Engineer: The target is a GrpB domain-containing protein from Verticillium. Its site centres on a helix and a neighbouring strand.

Target: MPQESARPKPTAPQGFTPSTIEVVNPMPARPLMVEPYNAAWPTMYLAVALLVLDAMDVQVMTIDHVGSTSVPGLDAKPIIDIDVTVADPGDEQAYVPRLEAAGFTLVVRQPSWHGARMLVGELPWAAGVNLHVFPAGCEEVARHKALRDWLAMPAGAEDRARYVRAKRAAAEDVRRVGGTAREYNTRKAGVLLDILGRACAARGLRVDGGV

Starting minibinder: LNEENMVRIPFKVAGKVVEVGVSKELAPEGEDPEEAAKRMVRILKLLAANGQPVDLYAKFLEAHNKFLKVTVEDDN

The two are predicted to dock like this:
Amino acid sequence: MPQESARPKPTAPQGFTPSTIEVVNPMPARPLMVEPYNAAWPTMYLAVALLVLDAMDVQVMTIDHVGSTSVPGLDAKPIIDIDVTVADPGDEQAYVPRLEAAGFTLVVRQPSWHGARMLVGELPWAAGVNLHVFPAGCEEVARHKALRDWLAMPAGAEDRARYVRAKRAAAEDVRRVGGTAREYNTRKAGVLLDILGRACAARGLRVDGGV
Amino acid sequence: LNEENMVRIPFKVAGKVVEVGVSKELAPEGEDPEEAAKRMVRILKLLAANGQPVDLYAKFLEAHNKFLKVTVEDDN
């Protein structure tokens, strides 16, 4: 399959080559446990979003809660995924030191995939945080929001149930063999991509294999 | 907080009348209270532009920062 999910992705499966990923710092160890939806996740997002906005100030153009914890009622690993957009993700000096002072660590650069960067936060009052930095107007951000909104809608309820089942199965299988978060993401990628196709179609967006 | 010893910035956003107040005495060390107030205004305006609940964020900010007073009222 030429459009493979071989590239590790923070939130959605995208096709890209592994040589376009630069690992800057190791990912923190995180349990591979799918938990029942936690009503506190929206409040944790609010607290983290304020921390990010305070640190990045005028650099942030948009900020969104994305990923599974952004969907009410969706069982998920307790990871708050946040998308921010900036003018130039490659201008790391404009935002990375401020985020580091706020408790984030830069872990991944993907210069050939939207110029994306990913930082992680291990804040004592929040679940794990993945902070994704994209350029303004990024189509990947639009796809993340389309997926979130689709899974939250009544029309997406069947897909929401399918996704929960896929995540639980992937988490159980990976735990059984002592696998990694990357292997977890790989196992659920087919179901996620299928759902993303419907979510994007509902909003007139294309699902590109790009990354 | 001493009302007369505060920087205050009123503004309107998302059908609300908001006022950010920063205590000159308790403001974060190393930052001008006026600049701290302006930053909080920018944050709340950005959240509103993203469809986020400004009144909830205002309550959260006030509850967690003793130097802040943030009032939110409906505009009519």
């Amino acid at each position: 399959m030429p459009q493979e999910s071989a590239r590790p992705k923070p939130t959605a499966p995208q096709g890209f080559t592994p040589s376009t990923i630069e690992v800057v710092n190791p990912m923190p160890a995180r349990p591979l446990m799918v938990e029942p939806y936690n009503a506190a996740w929206p409040t944790m997002y609010l607290a983290v979003a304020l921390l990010v906005l305070d640190a990045m100030d005028v650099q942030v153009m948009t900020i969104d809660h994305v990923g599974s914890t952004s969907v009410p009622g969706l069982d998920a690993k307790p990871i708050i995924d946040i998308d921010v957009t900036v003018a130039d993700p490659g201008d790391e000096q404009a935002y990375v030191p401020r985020l580091e002072a706020a408790g984030f660590t830069l872990v991944v650069r993907q210069p050939s995939w939207h110029g994306a960067r990913m930082l992680v936060g291990e804040l004592p009052w929040a679940a794990g945080v993945n902070l994704h930095v994209f350029p303004a107007g990024c189509e990947e951000v639009a796809r993340h929001k389309a997926l979130r909104d689709w899974l939250a809608m009544p029309a997406g309820a069947e897909d929401r149930a399918r996704y929960v089942r896929a995540k639980r199965a992937a988490a159980e299988d990976v735990r059984r063999v002592g696998g990694t978060a990357r292997e977890y993401n790989t196992r659920k990628a087919g179901v996620l991509l299928d759902i993303l196709g419907r979510a994007c179609a509902a909003r007139g967006l294309r699902v590109d294999g790009g990354v | 907080l001493n009302e007369e010893n505060m920087v205050r910035i009123p503004f309107k956003v998302a059908g609300k009348v908001v006022e950010v107040g920063v205590s000159k005495e308790l403001a974060p060390e190393g930052e001008d209270p006026e600049e701290a107030a302006k930053r909080m205004v920018r944050i709340l305006k950005l959240l509103a532009a993203n469809g986020q609940p400004v009144d909830l964020y205002a309550k959260f900010l006030e509850a967690h920062n003793k130097f802040l007073k943030v009032t939110v009222e409906d505009d009519n």

Analyst: All structures and outcomes here are computed, not measured. Two binder helices cover a hydrophobic patch around target Leu46, Leu50 and Leu53. Beside it, binder Arg39 and Arg42 form salt bridges with target Asp54 and Asp57, respectively.

Engineer: Call the best binder so far the parent. If it acquires Leu46→Met/Leu47→Ala, which way does binding move?

Analyst: Downward, by prediction. Both first-helix leucines rest against target Leu53, and binder Leu46 also reaches target Val60. The design has no reliable pose. Alanine may leave a gap, but neither edit is tested alone.

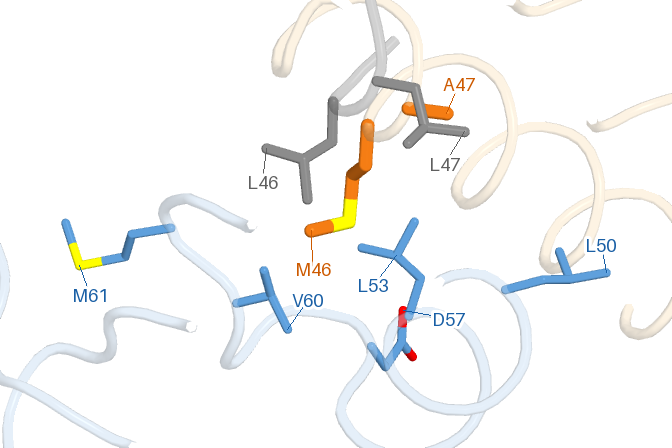
Leu46→Met/Leu47→Ala near target Leu53 and Val60, with old side chains gray, new ones orange and target residues blue. Only one of the repeated predictions is pictured each time, with dashes for its possible hydrogen bonds; the text counts only contacts that most of the models share.

Engineer: Does Arg39→Ala lose or gain affinity?

Analyst: It loses predicted affinity, and its placement is uncertain. Alanine cannot pair with target Asp54, so that salt bridge probably helps hold this parent.

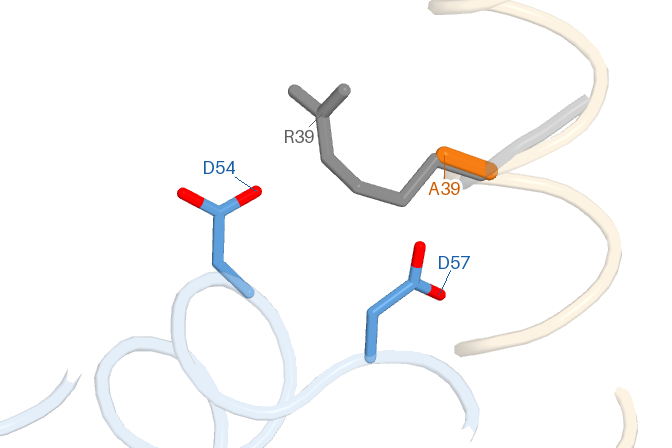
Arg39→Ala, overlaid on the parent's pose, near target Asp54 and Asp57.

Engineer: Summarise the consequence of Ile43→Arg/Leu61→Lys.

Analyst: Reduced binding is expected. In the parent, Ile43 lies against target Leu53 and Asp54, and Leu61 against target Leu50. No dependable pose emerges, perhaps because burying charges against leucines is costly.

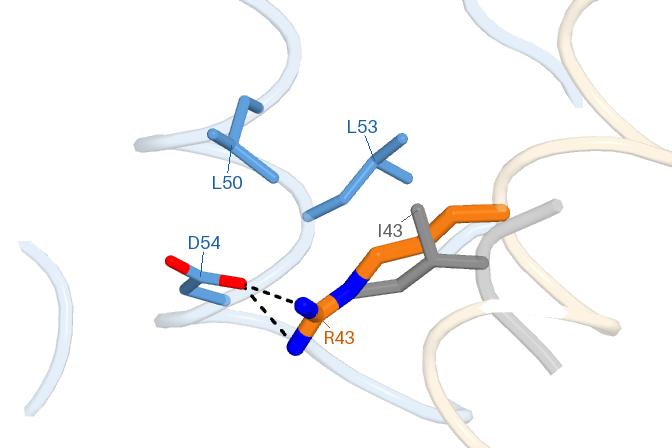
Ile43→Arg beside target Leu50, Leu53 and Asp54.

Engineer: Is complex formation favoured or disfavoured by Gln52→Met?

Analyst: Disfavoured, as modelled. This loop glutamine only grazes target Tyr45, Leu46 and Ile63. The new pose is uncertain, and the contacts don't explain the loss.

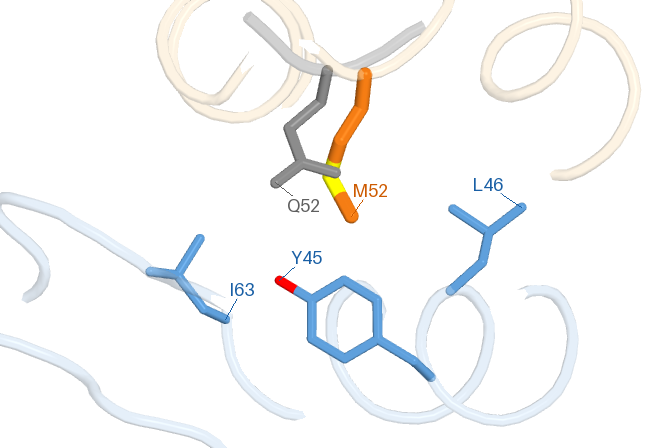
Gln52→Met near target Tyr45, Leu46 and Ile63.

Engineer: Which way does binding move with Ile43→Tyr?

Analyst: Sharply upward in the prediction, making this the parent. Tyrosine keeps the packing against target Leu53 and Asp54 and reaches target Leu50, which binder Tyr57 releases. It also hydrogen-bonds to the target backbone at Leu53 and Asp54, and to the Asp54 side chain. A ring tipped with a hydroxyl seems to suit this border between hydrophobic and acidic surface.

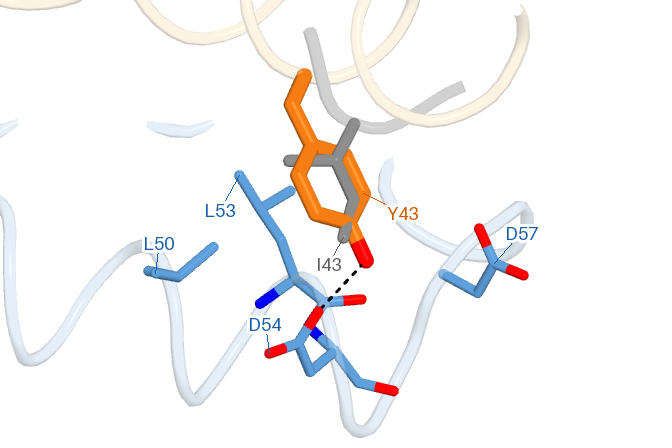
Ile43→Tyr among target Leu50, Leu53, Asp54 and Asp57.

Engineer: Does Asp55→Glu/Phe60→Val gain or lose affinity?

Analyst: Neither, as computed, so the parent stays. Binder position 55 has no lasting contact either way. Phenylalanine spans target Thr43, Leu46, Ala47 and Leu50, of which valine keeps only Leu46. Binder Leu46 also leaves target Val60. Those contacts appear dispensable here.

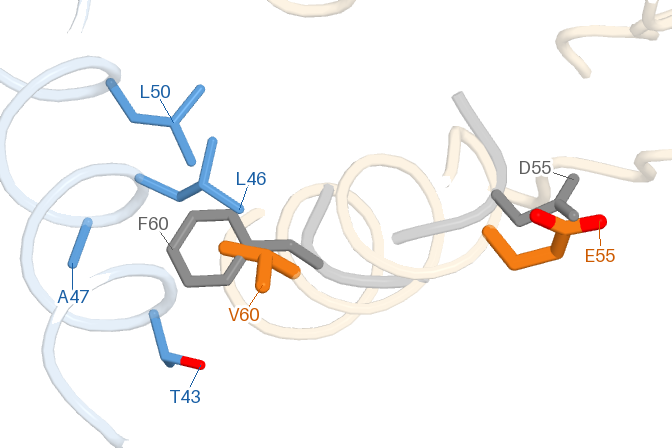
Asp55→Glu/Phe60→Val with target Thr43, Leu46, Ala47 and Leu50.

Engineer: What is the consequence of Arg42→Pro/Asn50→His?

Analyst: Greatly reduced predicted binding, with no trustworthy pose. The parent's Arg42 pairs with target Asp57, while its Asn50 brushes target Asp64 and Arg148. Proline removes the charge and may distort the helix, though histidine could contribute too.

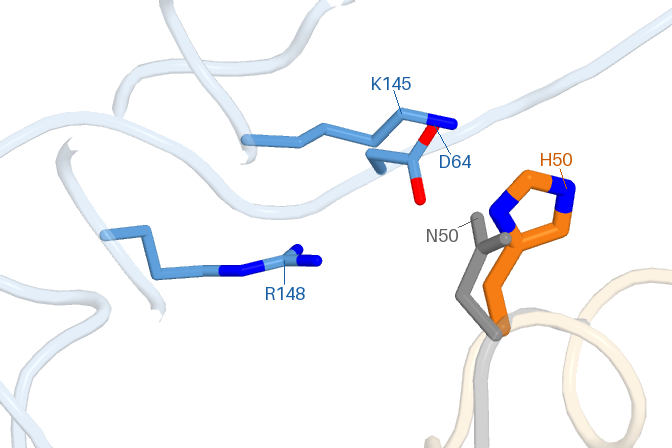
Asn50→His, overlaid on the parent's pose, near target Asp64, Lys145 and Arg148.

Engineer: Does Arg39→Leu/Leu61→Phe favour or disfavour the complex?

Analyst: It is predicted to disfavour it strongly, leaving the pose unresolved. Leucine cannot keep the salt bridge to target Asp54, and phenylalanine adds bulk where binder Leu61 skims target Leu50. Either could be responsible.

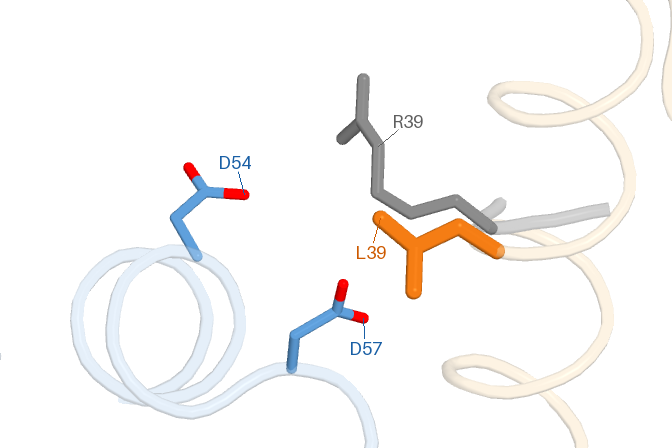
Arg39→Leu, overlaid on the parent's pose, beside target Asp54 and Asp57.

Engineer: Where does binding go with Phe60→Tyr?

Analyst: Probably nowhere; the prediction stays flat and the parent stands. Both rings cover target Thr43, Leu46, Ala47 and Leu50, although binder Tyr43 loses target Leu50. The added hydroxyl finds no evident partner.

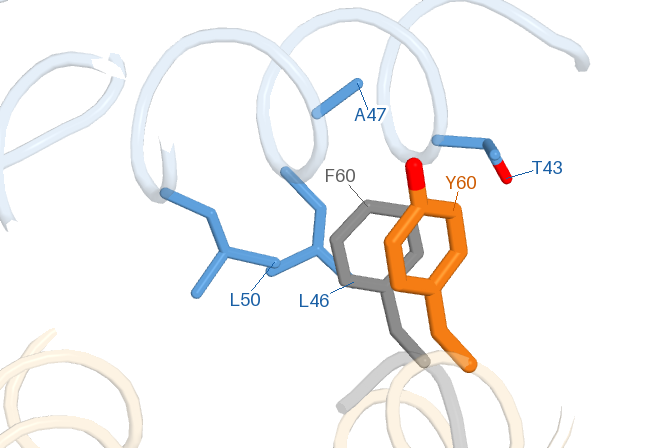
Phe60→Tyr near target Thr43, Leu46, Ala47 and Leu50.

Engineer: Does Asn50→Gly/Tyr57→Ile lose or gain affinity?

Analyst: It gains a great deal of predicted affinity and becomes the parent. Where asparagine only brushes the target, glycine's backbone hydrogen-bonds to target Arg148. Isoleucine touches target Leu46 more lightly than tyrosine, and binder Gln52 settles against target Tyr45. Smaller side chains may allow closer seating, but the credit belongs to the pair.

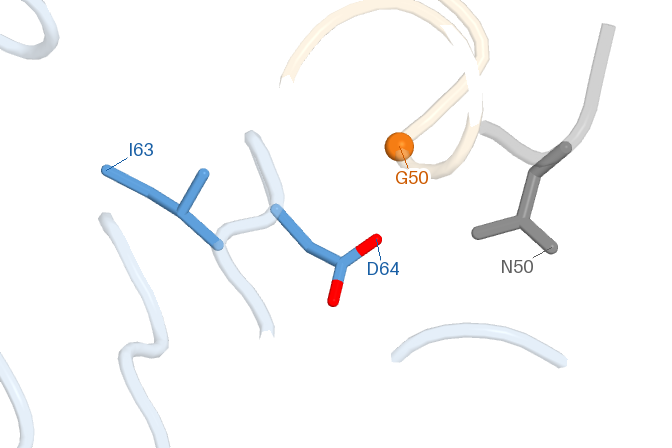
Asn50→Gly, with the old binder overlaid on the new pose, near target Ile63 and Asp64.

Engineer: Summarise the effect of Phe60→Leu/Leu61→Met.

Analyst: Enhanced binding is predicted, and both edits carry forward. Binder position 60 keeps target Leu46 and trades Ala47 and Leu50 for Thr43, while methionine firms up position 61's light contact with target Leu50. Together they may fit the helix better. Binder Tyr43 leaves target Leu50 and shifts a hydrogen bond from target Asp54 to Asp57. Binder Arg39 loses its salt bridge, apparently no longer essential.

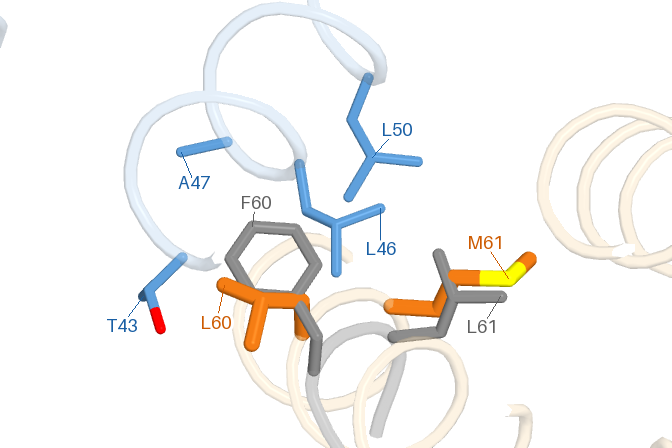
Phe60→Leu/Leu61→Met beside target Thr43, Leu46, Ala47 and Leu50.

Engineer: Is the complex favoured or disfavoured by Leu46→Ser/Leu47→Lys?

Analyst: Strongly disfavoured in the prediction, with no credible pose. Binder Leu46 meets target Val60, and binder Leu47 nestles among target Leu46, Leu50 and Leu53. A small polar residue and a charge probably spoil this hydrophobic centre.

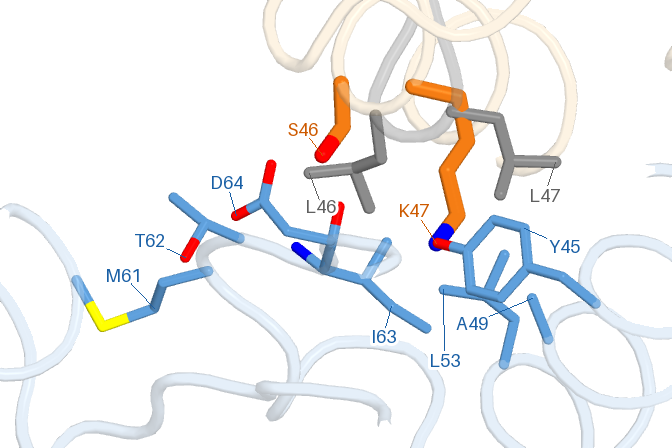
Leu46→Ser/Leu47→Lys, overlaid on the parent's pose, near target Ala49, Leu53 and Ile63.

Engineer: If the parent acquires Arg42→Trp/Gly50→Leu, which way does binding move?

Analyst: Steeply downward, as modelled, and the placement is unreliable. Tryptophan forfeits the salt bridge to target Asp57. Leucine may also crowd target Ile63, Asp64 and Arg148, which glycine just skims.

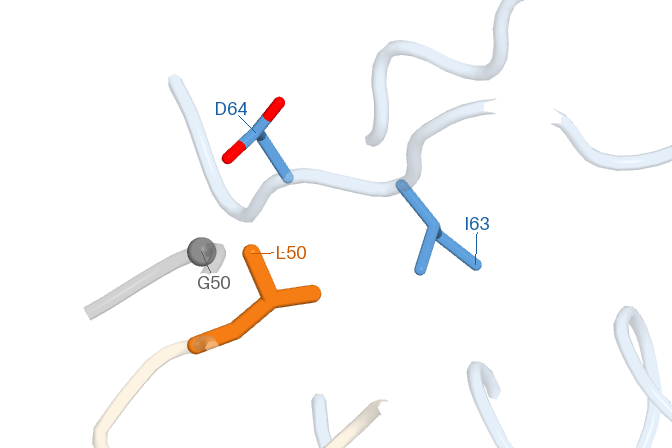
Gly50→Leu beside target Ile63 and Asp64.

Engineer: Does Leu60→Trp gain or lose affinity?

Analyst: Neither is expected, so leucine stays. Tryptophan keeps target Thr43 and Leu46 and adds Ala47. Binder Leu56 gains target Thr43, while binder Ile57 loses target Leu46. The extra bulk seems only to redistribute packing.

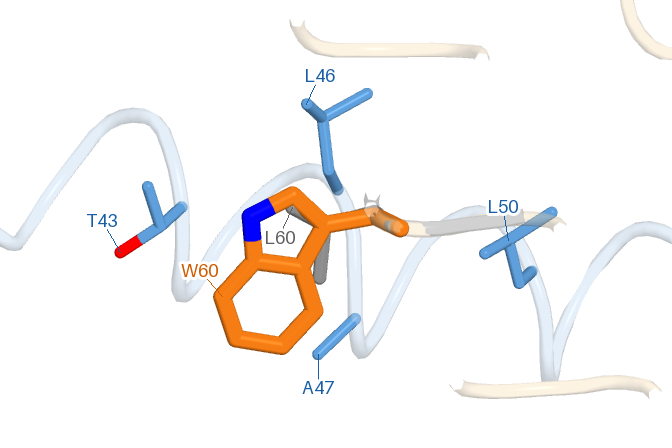
Leu60→Trp near target Thr43, Leu46, Ala47 and Leu50.

Engineer: What does Gln52→His/Leu56→Met do to binding?

Analyst: Predicted binding is essentially unaltered, and the parent remains. Histidine lies against target Tyr45 and Leu46 as glutamine does, and methionine preserves the contact with target Leu46.

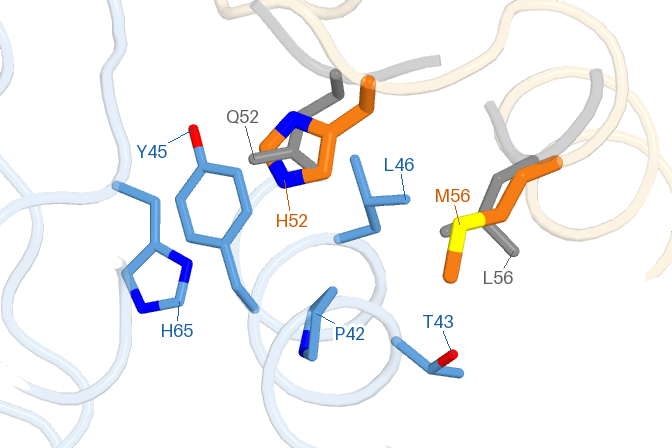
Gln52→His/Leu56→Met near target Thr43, Tyr45 and Leu46.

Engineer: Is complex formation favoured or disfavoured by Leu47→Ile/Gln52→Trp?

Analyst: Disfavoured, by prediction. Tryptophan adds target Pro42, and binder Arg39 and Tyr43 regain contact with target Asp54. However, binder positions 47 and 57 both lose target Leu46, and that central packing may outweigh gains at the rim.

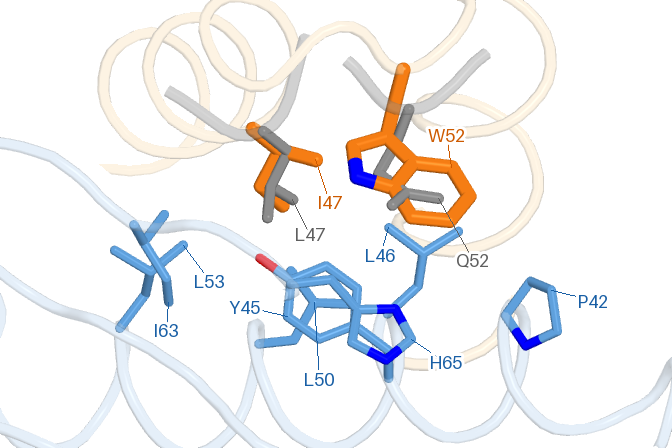
Leu47→Ile/Gln52→Trp with target Pro42, Tyr45, Leu46, Leu50 and Leu53.

Engineer: Which direction does binding take with Leu47→Phe/Gly50→Phe?

Analyst: Far downward, as computed, without a dependable pose. One ring replaces a leucine fitted among three target leucines, the other a glycine close to the target strand. Crowding is plausible at either spot.

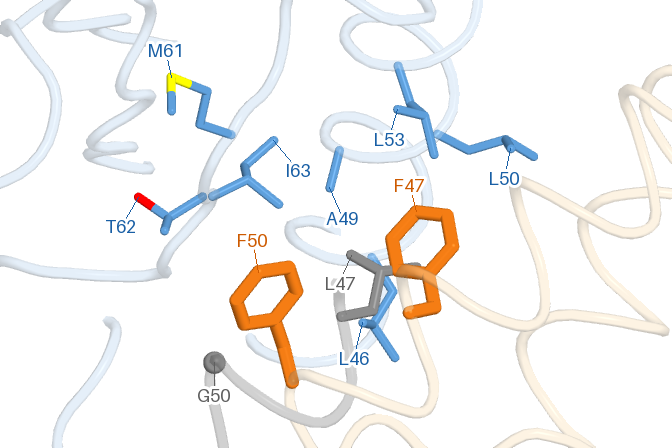
Leu47→Phe/Gly50→Phe near target Leu46, Leu50, Leu53 and Ile63.

Engineer: Which design ranks best overall?

Analyst: The one carrying Ile43→Tyr/Asn50→Gly/Tyr57→Ile/Phe60→Leu/Leu61→Met. Its interface is confidently modelled, and its predicted binding is far better than the start's.

Final sequence: LNEENMVRIPFKVAGKVVEVGVSKELAPEGEDPEEAAKRMVRYLKLLAAGGQPVDLIAKLMEAHNKFLKVTVEDDN

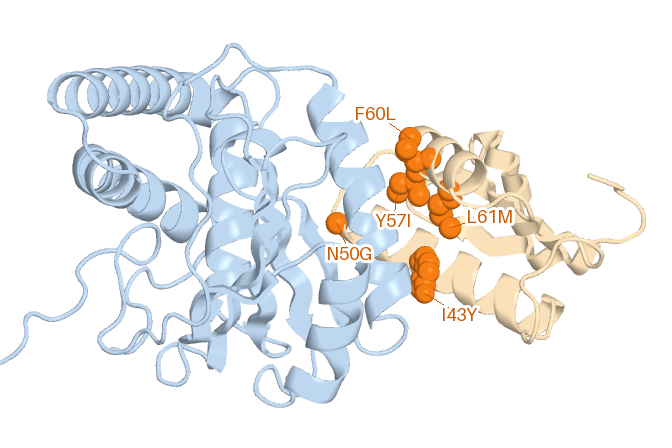
The final complex, with the target pale blue, the binder pale orange and side chains that differ from the start as orange spheres.

Engineer: What does this target want from a binder?

Analyst: The predictions favour a hydrophobic centre with a polar edge. On the binder's first helix, Leu47 covers the three target leucines and Leu46 meets target Val60. Binder Tyr43 combines packing with hydrogen bonds to target Asp57 and the Leu53 backbone, binder Arg42 pairs with that same aspartate, and binder position 50 does best as glycine.

Binder Gln52 rests on target Tyr45 and Leu46. On the second helix, medium-sized hydrophobic residues suffice: Leu56, Ile57 and Leu60 surround target Leu46, and Met61 covers target Leu50. Binder His64 lies against target Leu50 and Leu51 and hydrogen-bonds to target Asp54.

Binder position 60 tolerates several sizes, but extra bulk brings no predicted gain. Though mostly from paired edits, the predictions argue against charges facing the leucine patch, proline in the first helix, bulk at binder position 50, and replacing the binder's Leu47, Arg39 or Arg42.